# Designing a minibinder against HspQ

The chemical problem on heat shock protein HspQ from Nocardia is a mixed surface. Nonpolar and aromatic side chains lie among hydroxyls, amides and charges, so a binder has to cover greasy patches while finding partners for the polar groups it takes out of water. All structures and outcomes here come from computational prediction, and real binding may differ.

Target sequence: MTEAKFAVGDRVRHVSIGRHGVVVAVDTEYSPAHDENDLSLNPSVRDSPWYRVTLEDENGQPVETYLSESQIDSE

Starting minibinder, 79 residues: SRTILVNFYLRKQPGRDKHRVEAIVYDENGRVVARAEIDVDLSKLNIPVPDGEVAPDSAFVRLPPGEYKGLTAEVRLLN

A model of the two together, with the target as the first chain:
Amino acid sequence: MTEAKFAVGDRVRHVSIGRHGVVVAVDTEYSPAHDENDLSLNPSVRDSPWYRVTLEDENGQPVETYLSESQIDSE
Amino acid sequence: SRTILVNFYLRKQPGRDKHRVEAIVYDENGRVVARAEIDVDLSKLNIPVPDGEVAPDSAFVRLPPGEYKGLTAEVRLLN
Repeated sequence: MTEAKFAVGDRVRHVSIGRHGVVVAVDTEYSPAHDENDLSLNPSVRDSPWYRVTLEDENGQPVETYLSESQIDSE
Repeated sequence: SRTILVNFYLRKQPGRDKHRVEAIVYDENGRVVARAEIDVDLSKLNIPVPDGEVAPDSAFVRLPPGEYKGLTAEVRLLN
């Protein structure tokens, strides 16, 4: 079981889009129930923690999304 | 104006981390309401992605002002 780098309540930043958010749930590995795509993911990504994150969009409005640990960093 | 978050998966092309994709946003009737070209840099991910492997990314796509329902998105590699 891979130890999660972030916990519920942590503030994070999306590495690609640069927006900030807060972790609302942690899965120790990818959960298909939280993602509508069933693709052959890189094993390192699939077997790492995934997070439900509430991001802020460009207007300051909340957007809930499901992100791999590889896609987020500490703010 | 409105913005939506498009999440997608991209297969890393051999020997490079940077790609260009097109996101096409459709309404519930299948009409195109927005198109955007997005620059993707897989080296921003916190783990390495081997060539030929699928990696996740996200982008915001701006929509014209209006009321929208049932939006979907299609993402394709442009190279």

The binder meets the target through its first strand, a loop and its fourth strand. Each variant is made from, and compared with, the current lead, which at first is the starting design.

## The loop and the fourth strand

L45→I/F60→Y appears to impair predicted binding. In the lead, the binder's loop residue L45 rests against target S70 and Q71, and F60, on the fourth strand, lies against target I17, R19 and D57. The variant cannot be placed reliably. Moving a branch point and adding a hydroxyl are modest changes, but either could disturb a close fit.

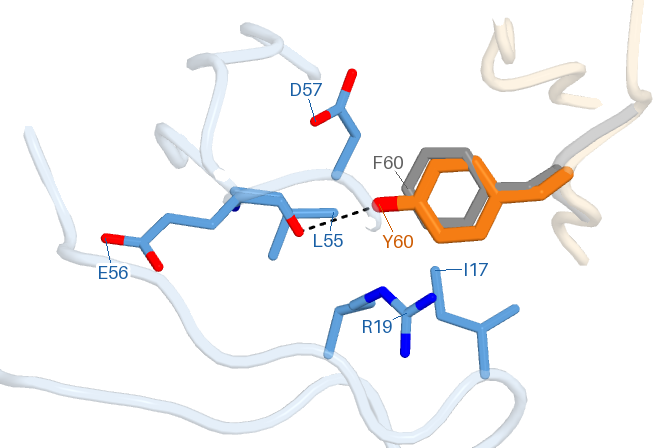
F60→Y beside target I17, R19 and D57, with the old side chain gray, the new one orange and target residues blue. Dashes in these pictures mark polar contacts in a single prediction; the text counts only contacts that most of the models share.

The binder is changed by D57→V, and what follows is weaker modelled binding. Its aspartate, on the fourth strand, hydrogen-bonds to target S16. Valine's side chain cannot accept that bond, which may be why no dependable binding position emerges.

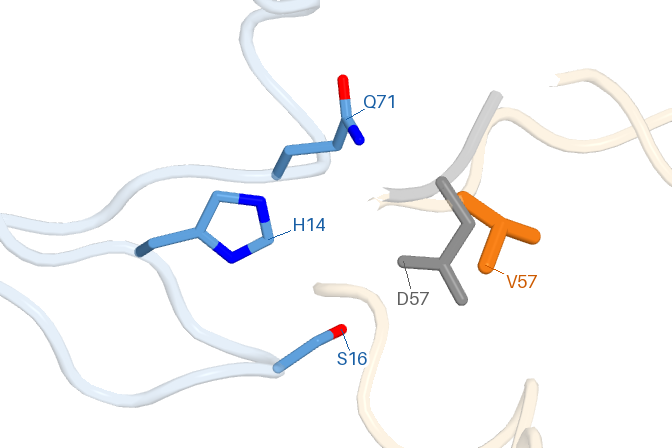
Binder D57→V near target H14, S16 and Q71.

Variant E53→D/F60→L shows a loss in predicted affinity. The lead's E53 leans on target N42, and its F60 ring covers the patch around target I17. Both replacements are smaller and may fall short of these partners, but the variant's placement is uncertain and neither swap can be singled out.

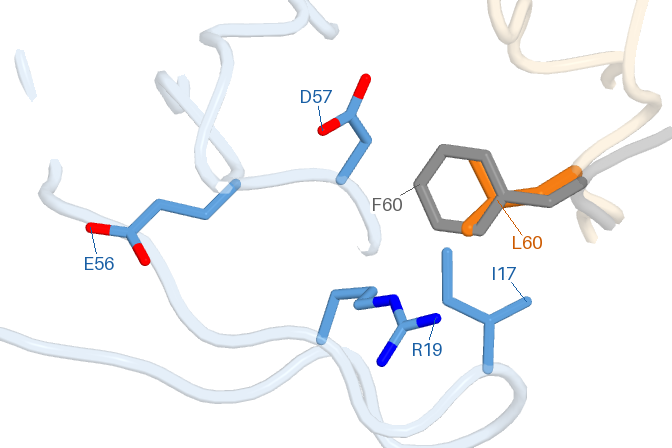
F60→L beside target I17, R19 and D57.

The N46→V/D57→N change seems to hurt badly in the prediction. Binder N46 lies against target S70, shares a backbone hydrogen bond with it, and also bonds to the backbone of target I72. Valine removes the side-chain amide and may strain the loop, while asparagine at binder position 57 removes the charge beside target S16. No trustworthy complex is available to show which matters more.

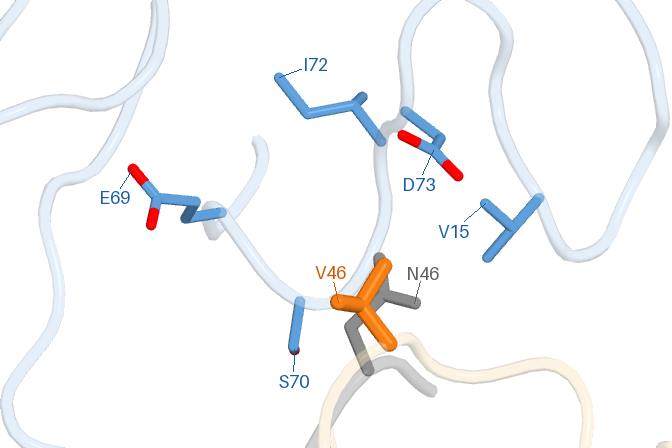
N46→V near target E69, S70 and I72.

## The start of the first strand

T3→S makes predicted binding stronger, and this variant becomes the current lead. Threonine both touches target E58 and hydrogen-bonds to it. Serine, lacking the methyl group, keeps only the bond, and elsewhere binder L45 loses contact with target S70. The hydroxyl seems sufficient here, though these contacts do not explain the gain.

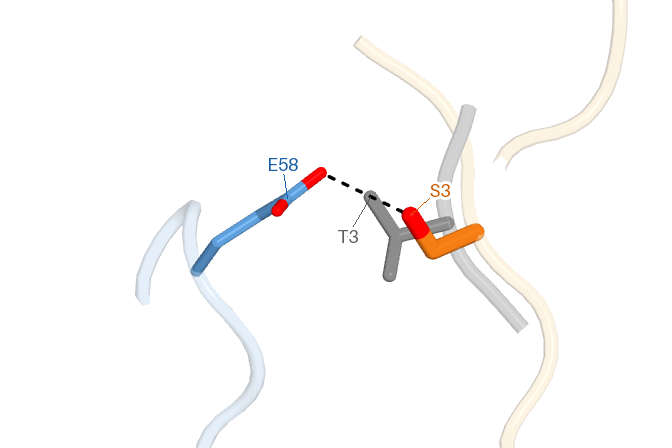
T3→S beside target E58.

## Around target S16 and the short helices

K44→E/L45→E appears to impair modelled binding severely. In the lead's loop, K44 only grazes target V15 and S16, while L45 sits against target Q71. The variant has no settled position on the target. Reversing one charge and adding another makes the loop much more acidic, and plausibly these uncharged partners cannot repay the cost of taking carboxylates out of water.

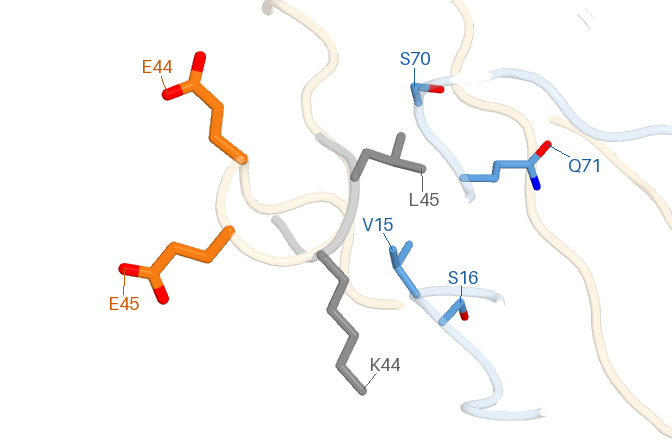
K44→E/L45→E, laid onto the earlier design's pose, near target V15, S16, S70 and Q71.

The binder is changed by I47→K, with no net effect on computed binding. Isoleucine in this loop contacts target S44 and S70. Lysine instead hydrogen-bonds to the backbone of target S44, and binder L45 regains its contact with target S70. The exchange seems about even, and the lead keeps isoleucine.

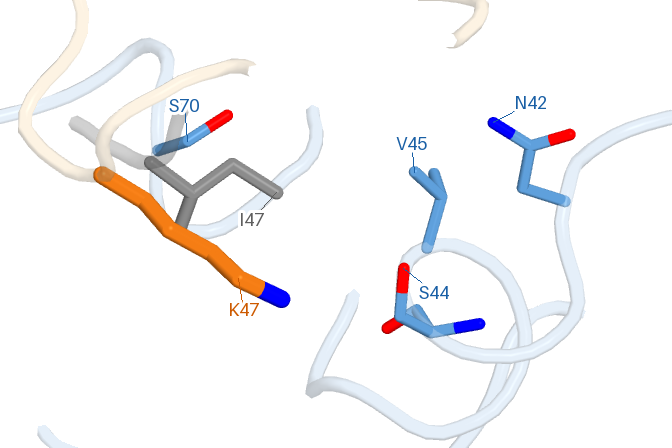
I47→K among target N42, S44, V45 and S70.

Variant D57→F shows a large loss in expected affinity. The binder's hydrogen-bond partner for target S16 gives way to a bulky ring, and the complex becomes uncertain. Since both a small and a large nonpolar residue do worse, the missing carboxylate is a likely cause, perhaps aggravated here by crowding.

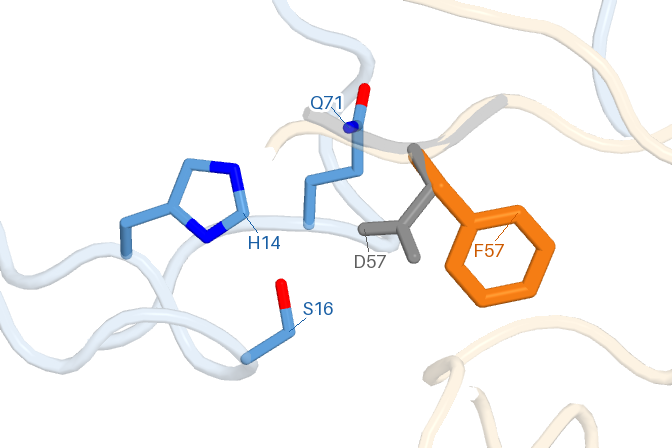
Binder D57→F near target H14, S16 and Q71.

## The amino terminus

The R2→L change seems to help predicted binding, and it joins T3→S in the current lead. Arginine merely brushes target N59, and leucine has no lasting contact with the target. However, binder S1 now hydrogen-bonds to target E58. The benefit may therefore be indirect, with the swap altering how the end of the chain lies.

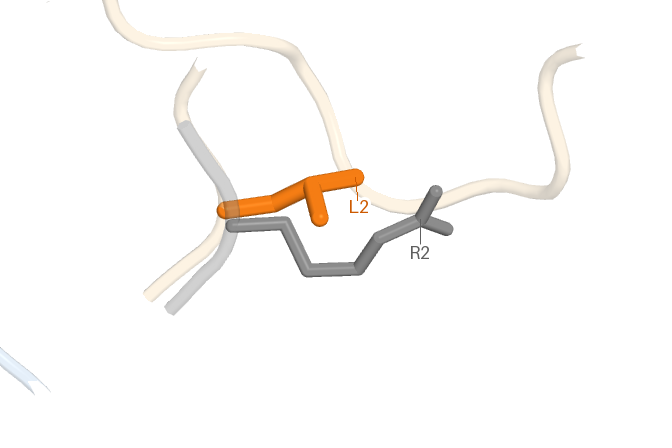
R2→L, with no target residue near enough to be drawn.

## Around target Q71

V54→H/D57→S makes modelled binding much weaker. The lead's V54, on the fourth strand, contacts target L41 and pairs backbone to backbone with target N42, whereas histidine only skims N42. Serine at binder position 57 loses the bond to target S16 and hardly reaches target Q71. Binder S58 gains a hydrogen bond to that glutamine, which suggests that the strand has shifted, though either swap could be responsible.

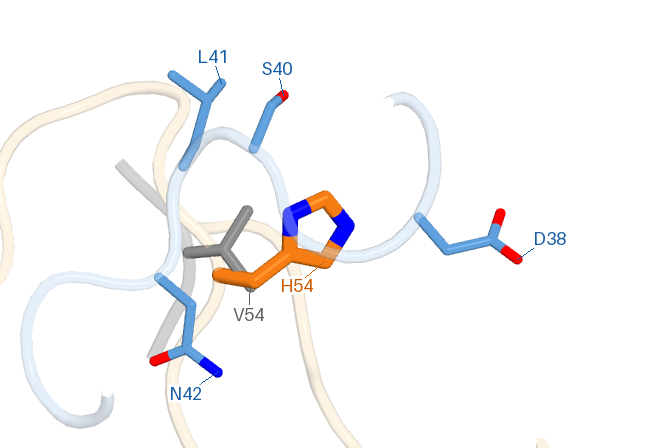
V54→H beside target S40, L41 and N42.

P56→T appears to impair predicted binding greatly. Proline, also on the fourth strand, nestles against target V45 and Q71, while threonine touches target W50 and Q71. Binder S58 again gains a bond to target Q71, and binder Y9 loses its bond to target D35. Proline's ring restricts the backbone, so replacing it may change the seating of the wider interface.

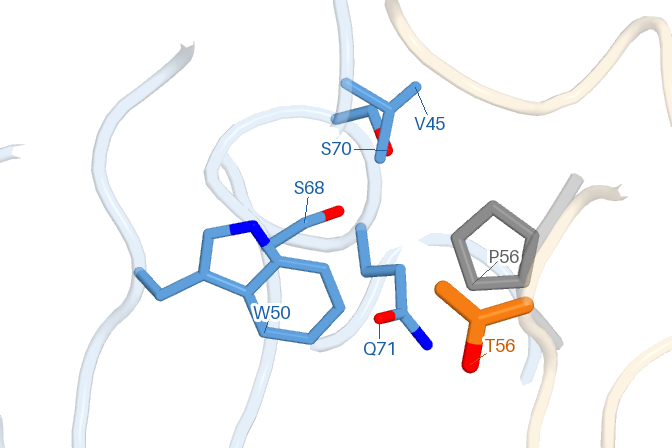
P56→T among target V45, W50 and Q71.

The binder is changed by L45→P, and a steep drop in computed binding follows. Leucine rests on target Q71, but the proline variant cannot be positioned with confidence. Proline has less reach, lacks a backbone NH and limits the shapes a loop can take, any of which could unsettle this stretch.

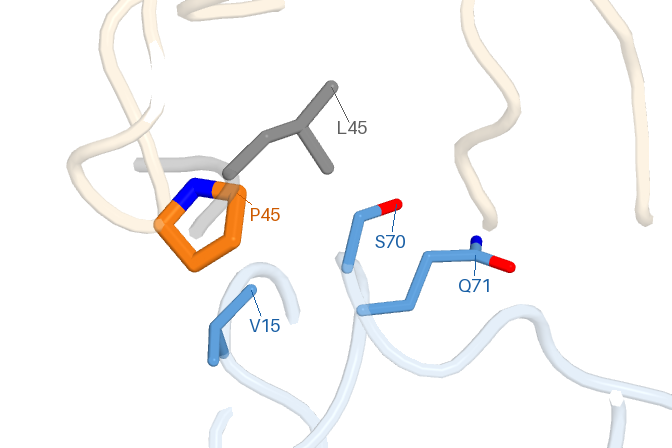
L45→P, laid onto the earlier design's pose, near target V15, S70 and Q71.

## The first strand and its partners on the fourth

Variant L5→K shows a large loss in predicted affinity. Leucine lies across target V63 and T65. Lysine keeps those contacts and adds a hydrogen bond to T65, but binder N7 loses its own bond to that threonine. The new bond may simply displace an existing one, at the price of bringing a charge onto a partly nonpolar patch.

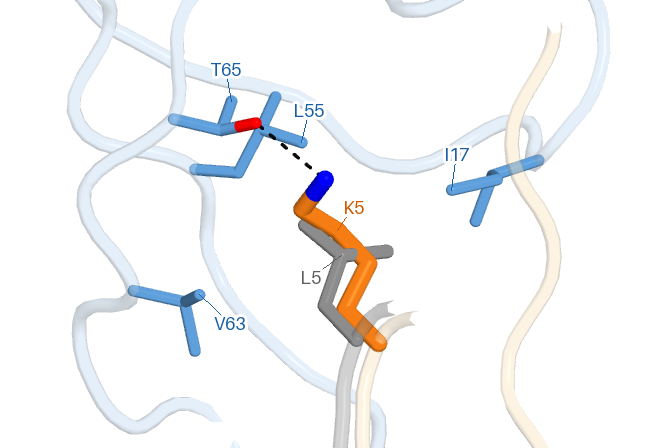
L5→K beside target I17, L55, V63 and T65.

The N7→E/D57→N change seems to hurt modelled binding heavily. Glutamate preserves the hydrogen bond that binder N7 makes to target T65. Asparagine at binder position 57 loses the bond to target S16 and is left with a faint contact to target Q71. This points toward position 57, where even a close neutral analogue may not replace aspartate, but the added charge at position 7 could also contribute.

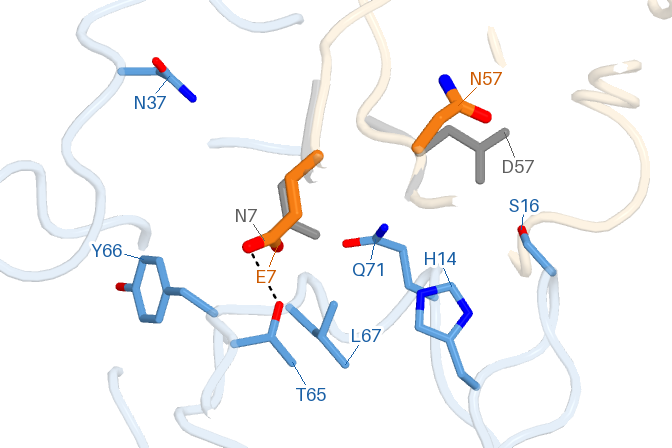
Binder N7→E/D57→N with target S16, T65 and Q71.

Y9→F/N79→Q makes predicted binding stronger, and both swaps enter the current lead. Tyrosine hydrogen-bonds to target D35 and touches target N37 and L41. Phenylalanine instead settles against target Y30, L41 and W50, suggesting that without its hydroxyl the ring can move into more hydrophobic, aromatic surroundings. Binder position 79, on the fifth strand, has no persistent target contact before or after. Position 9 is thus the likelier source of the gain, although the pairing leaves that unproven.

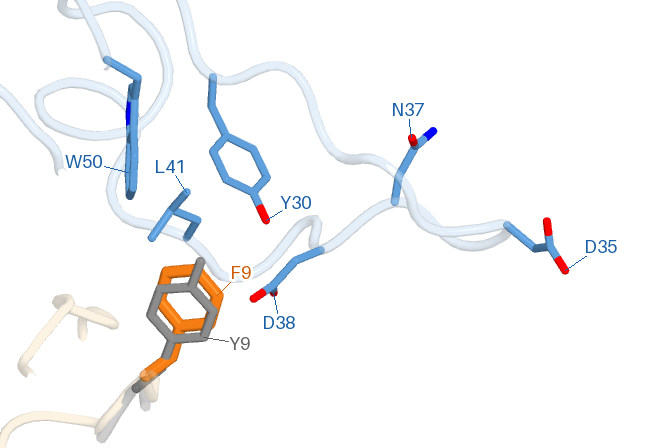
Y9→F among target Y30, D35, N37, L41 and W50.

E53→A appears to have no real effect on computed binding, and it is not carried forward. Glutamate lies against target N42, whereas alanine makes only a glancing contact with target R46. The long acidic side chain apparently contributes little overall: a residue can touch the target and still be dispensable.

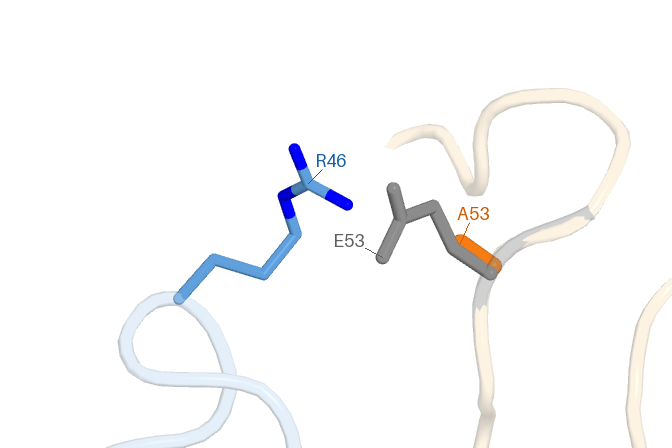
E53→A near target R46, with the old binder laid onto the new pose.

The binder is changed by P56→I, and predicted binding falls sharply. In this lead, proline contacts target V45, W50 and Q71. Isoleucine retains W50 and Q71 but loses V45, and binder F9 comes away from target Y30 and W50. Polar threonine and nonpolar isoleucine both give up V45 and disturb binder position 9, so proline's compact, rigid shape probably matters more than hydrophobicity alone.

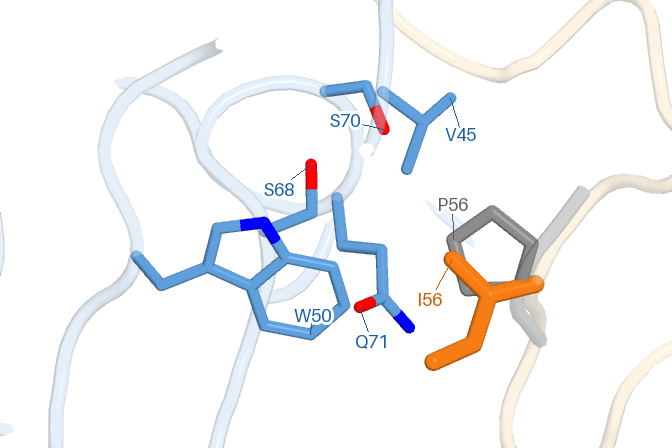
P56→I among target V45, W50 and Q71.

Variant S3→T/F9→Y shows a large loss in expected affinity. Both swaps restore starting residues. The lead's S3 by now has no stable target contact, and threonine recovers the hydrogen bond to target E58. Tyrosine recovers its bond to target D35 but leaves target Y30 and W50, and binder S1 loses a backbone hydrogen bond to target N59. The regained bonds seem not to cover these losses, though each swap's share is unknown.

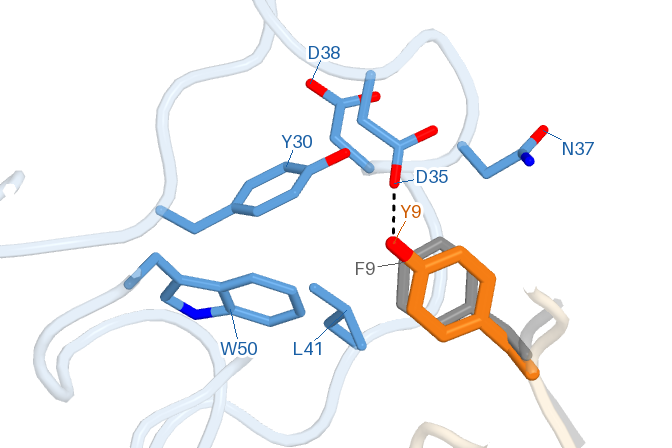
F9→Y among target Y30, D35, N37, L41 and W50.

## The whole interface

The best design overall carries R2→L/T3→S/Y9→F/N79→Q. It is predicted to bind far better than the starting design, and its interface is modelled with confidence.

Final sequence: SLSILVNFFLRKQPGRDKHRVEAIVYDENGRVVARAEIDVDLSKLNIPVPDGEVAPDSAFVRLPPGEYKGLTAEVRLLQ

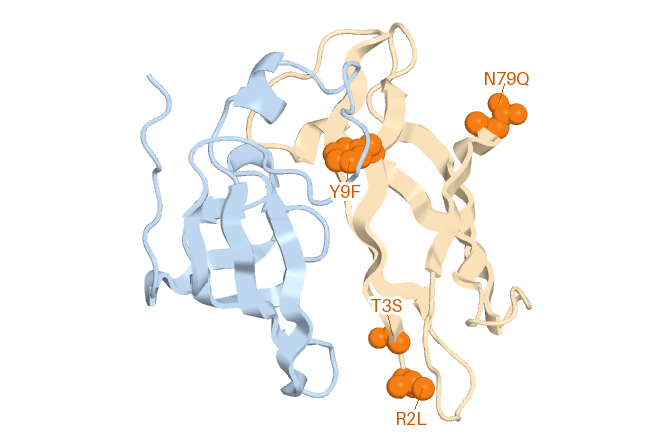
The final complex, with the target pale blue, the binder pale orange and side chains that differ from the start as orange spheres.

On the binder's fourth strand, the predictions most clearly favor aspartate at 57, bonded to target S16, and proline at 56, fitted against target V45, W50 and Q71. They also support keeping V54 beside target L41 and N42, and F60 over target I17, although that evidence comes only from paired swaps. Binder S58 bonds to target H14 and binder R62 forms a salt bridge with target E58, but neither is tested.

On the first strand, they favor leucine at 5 against target V63 and T65, with a hydrogen-bonding partner for T65 at 7, and probably phenylalanine at 9 against target Y30, L41 and W50. Leucine at 2 and serine at 3 help, perhaps indirectly. In the loop, they favor keeping L45 and, less certainly, N46 against the helix around target S70, while position 47 tolerates lysine, just as 53 on the strand tolerates alanine.

The changes to avoid, by these predictions, are removing the carboxylate at binder position 57, putting a branched side chain in place of proline at 56, and introducing lysine at 5, proline at 45 or an acidic pair at 44 and 45.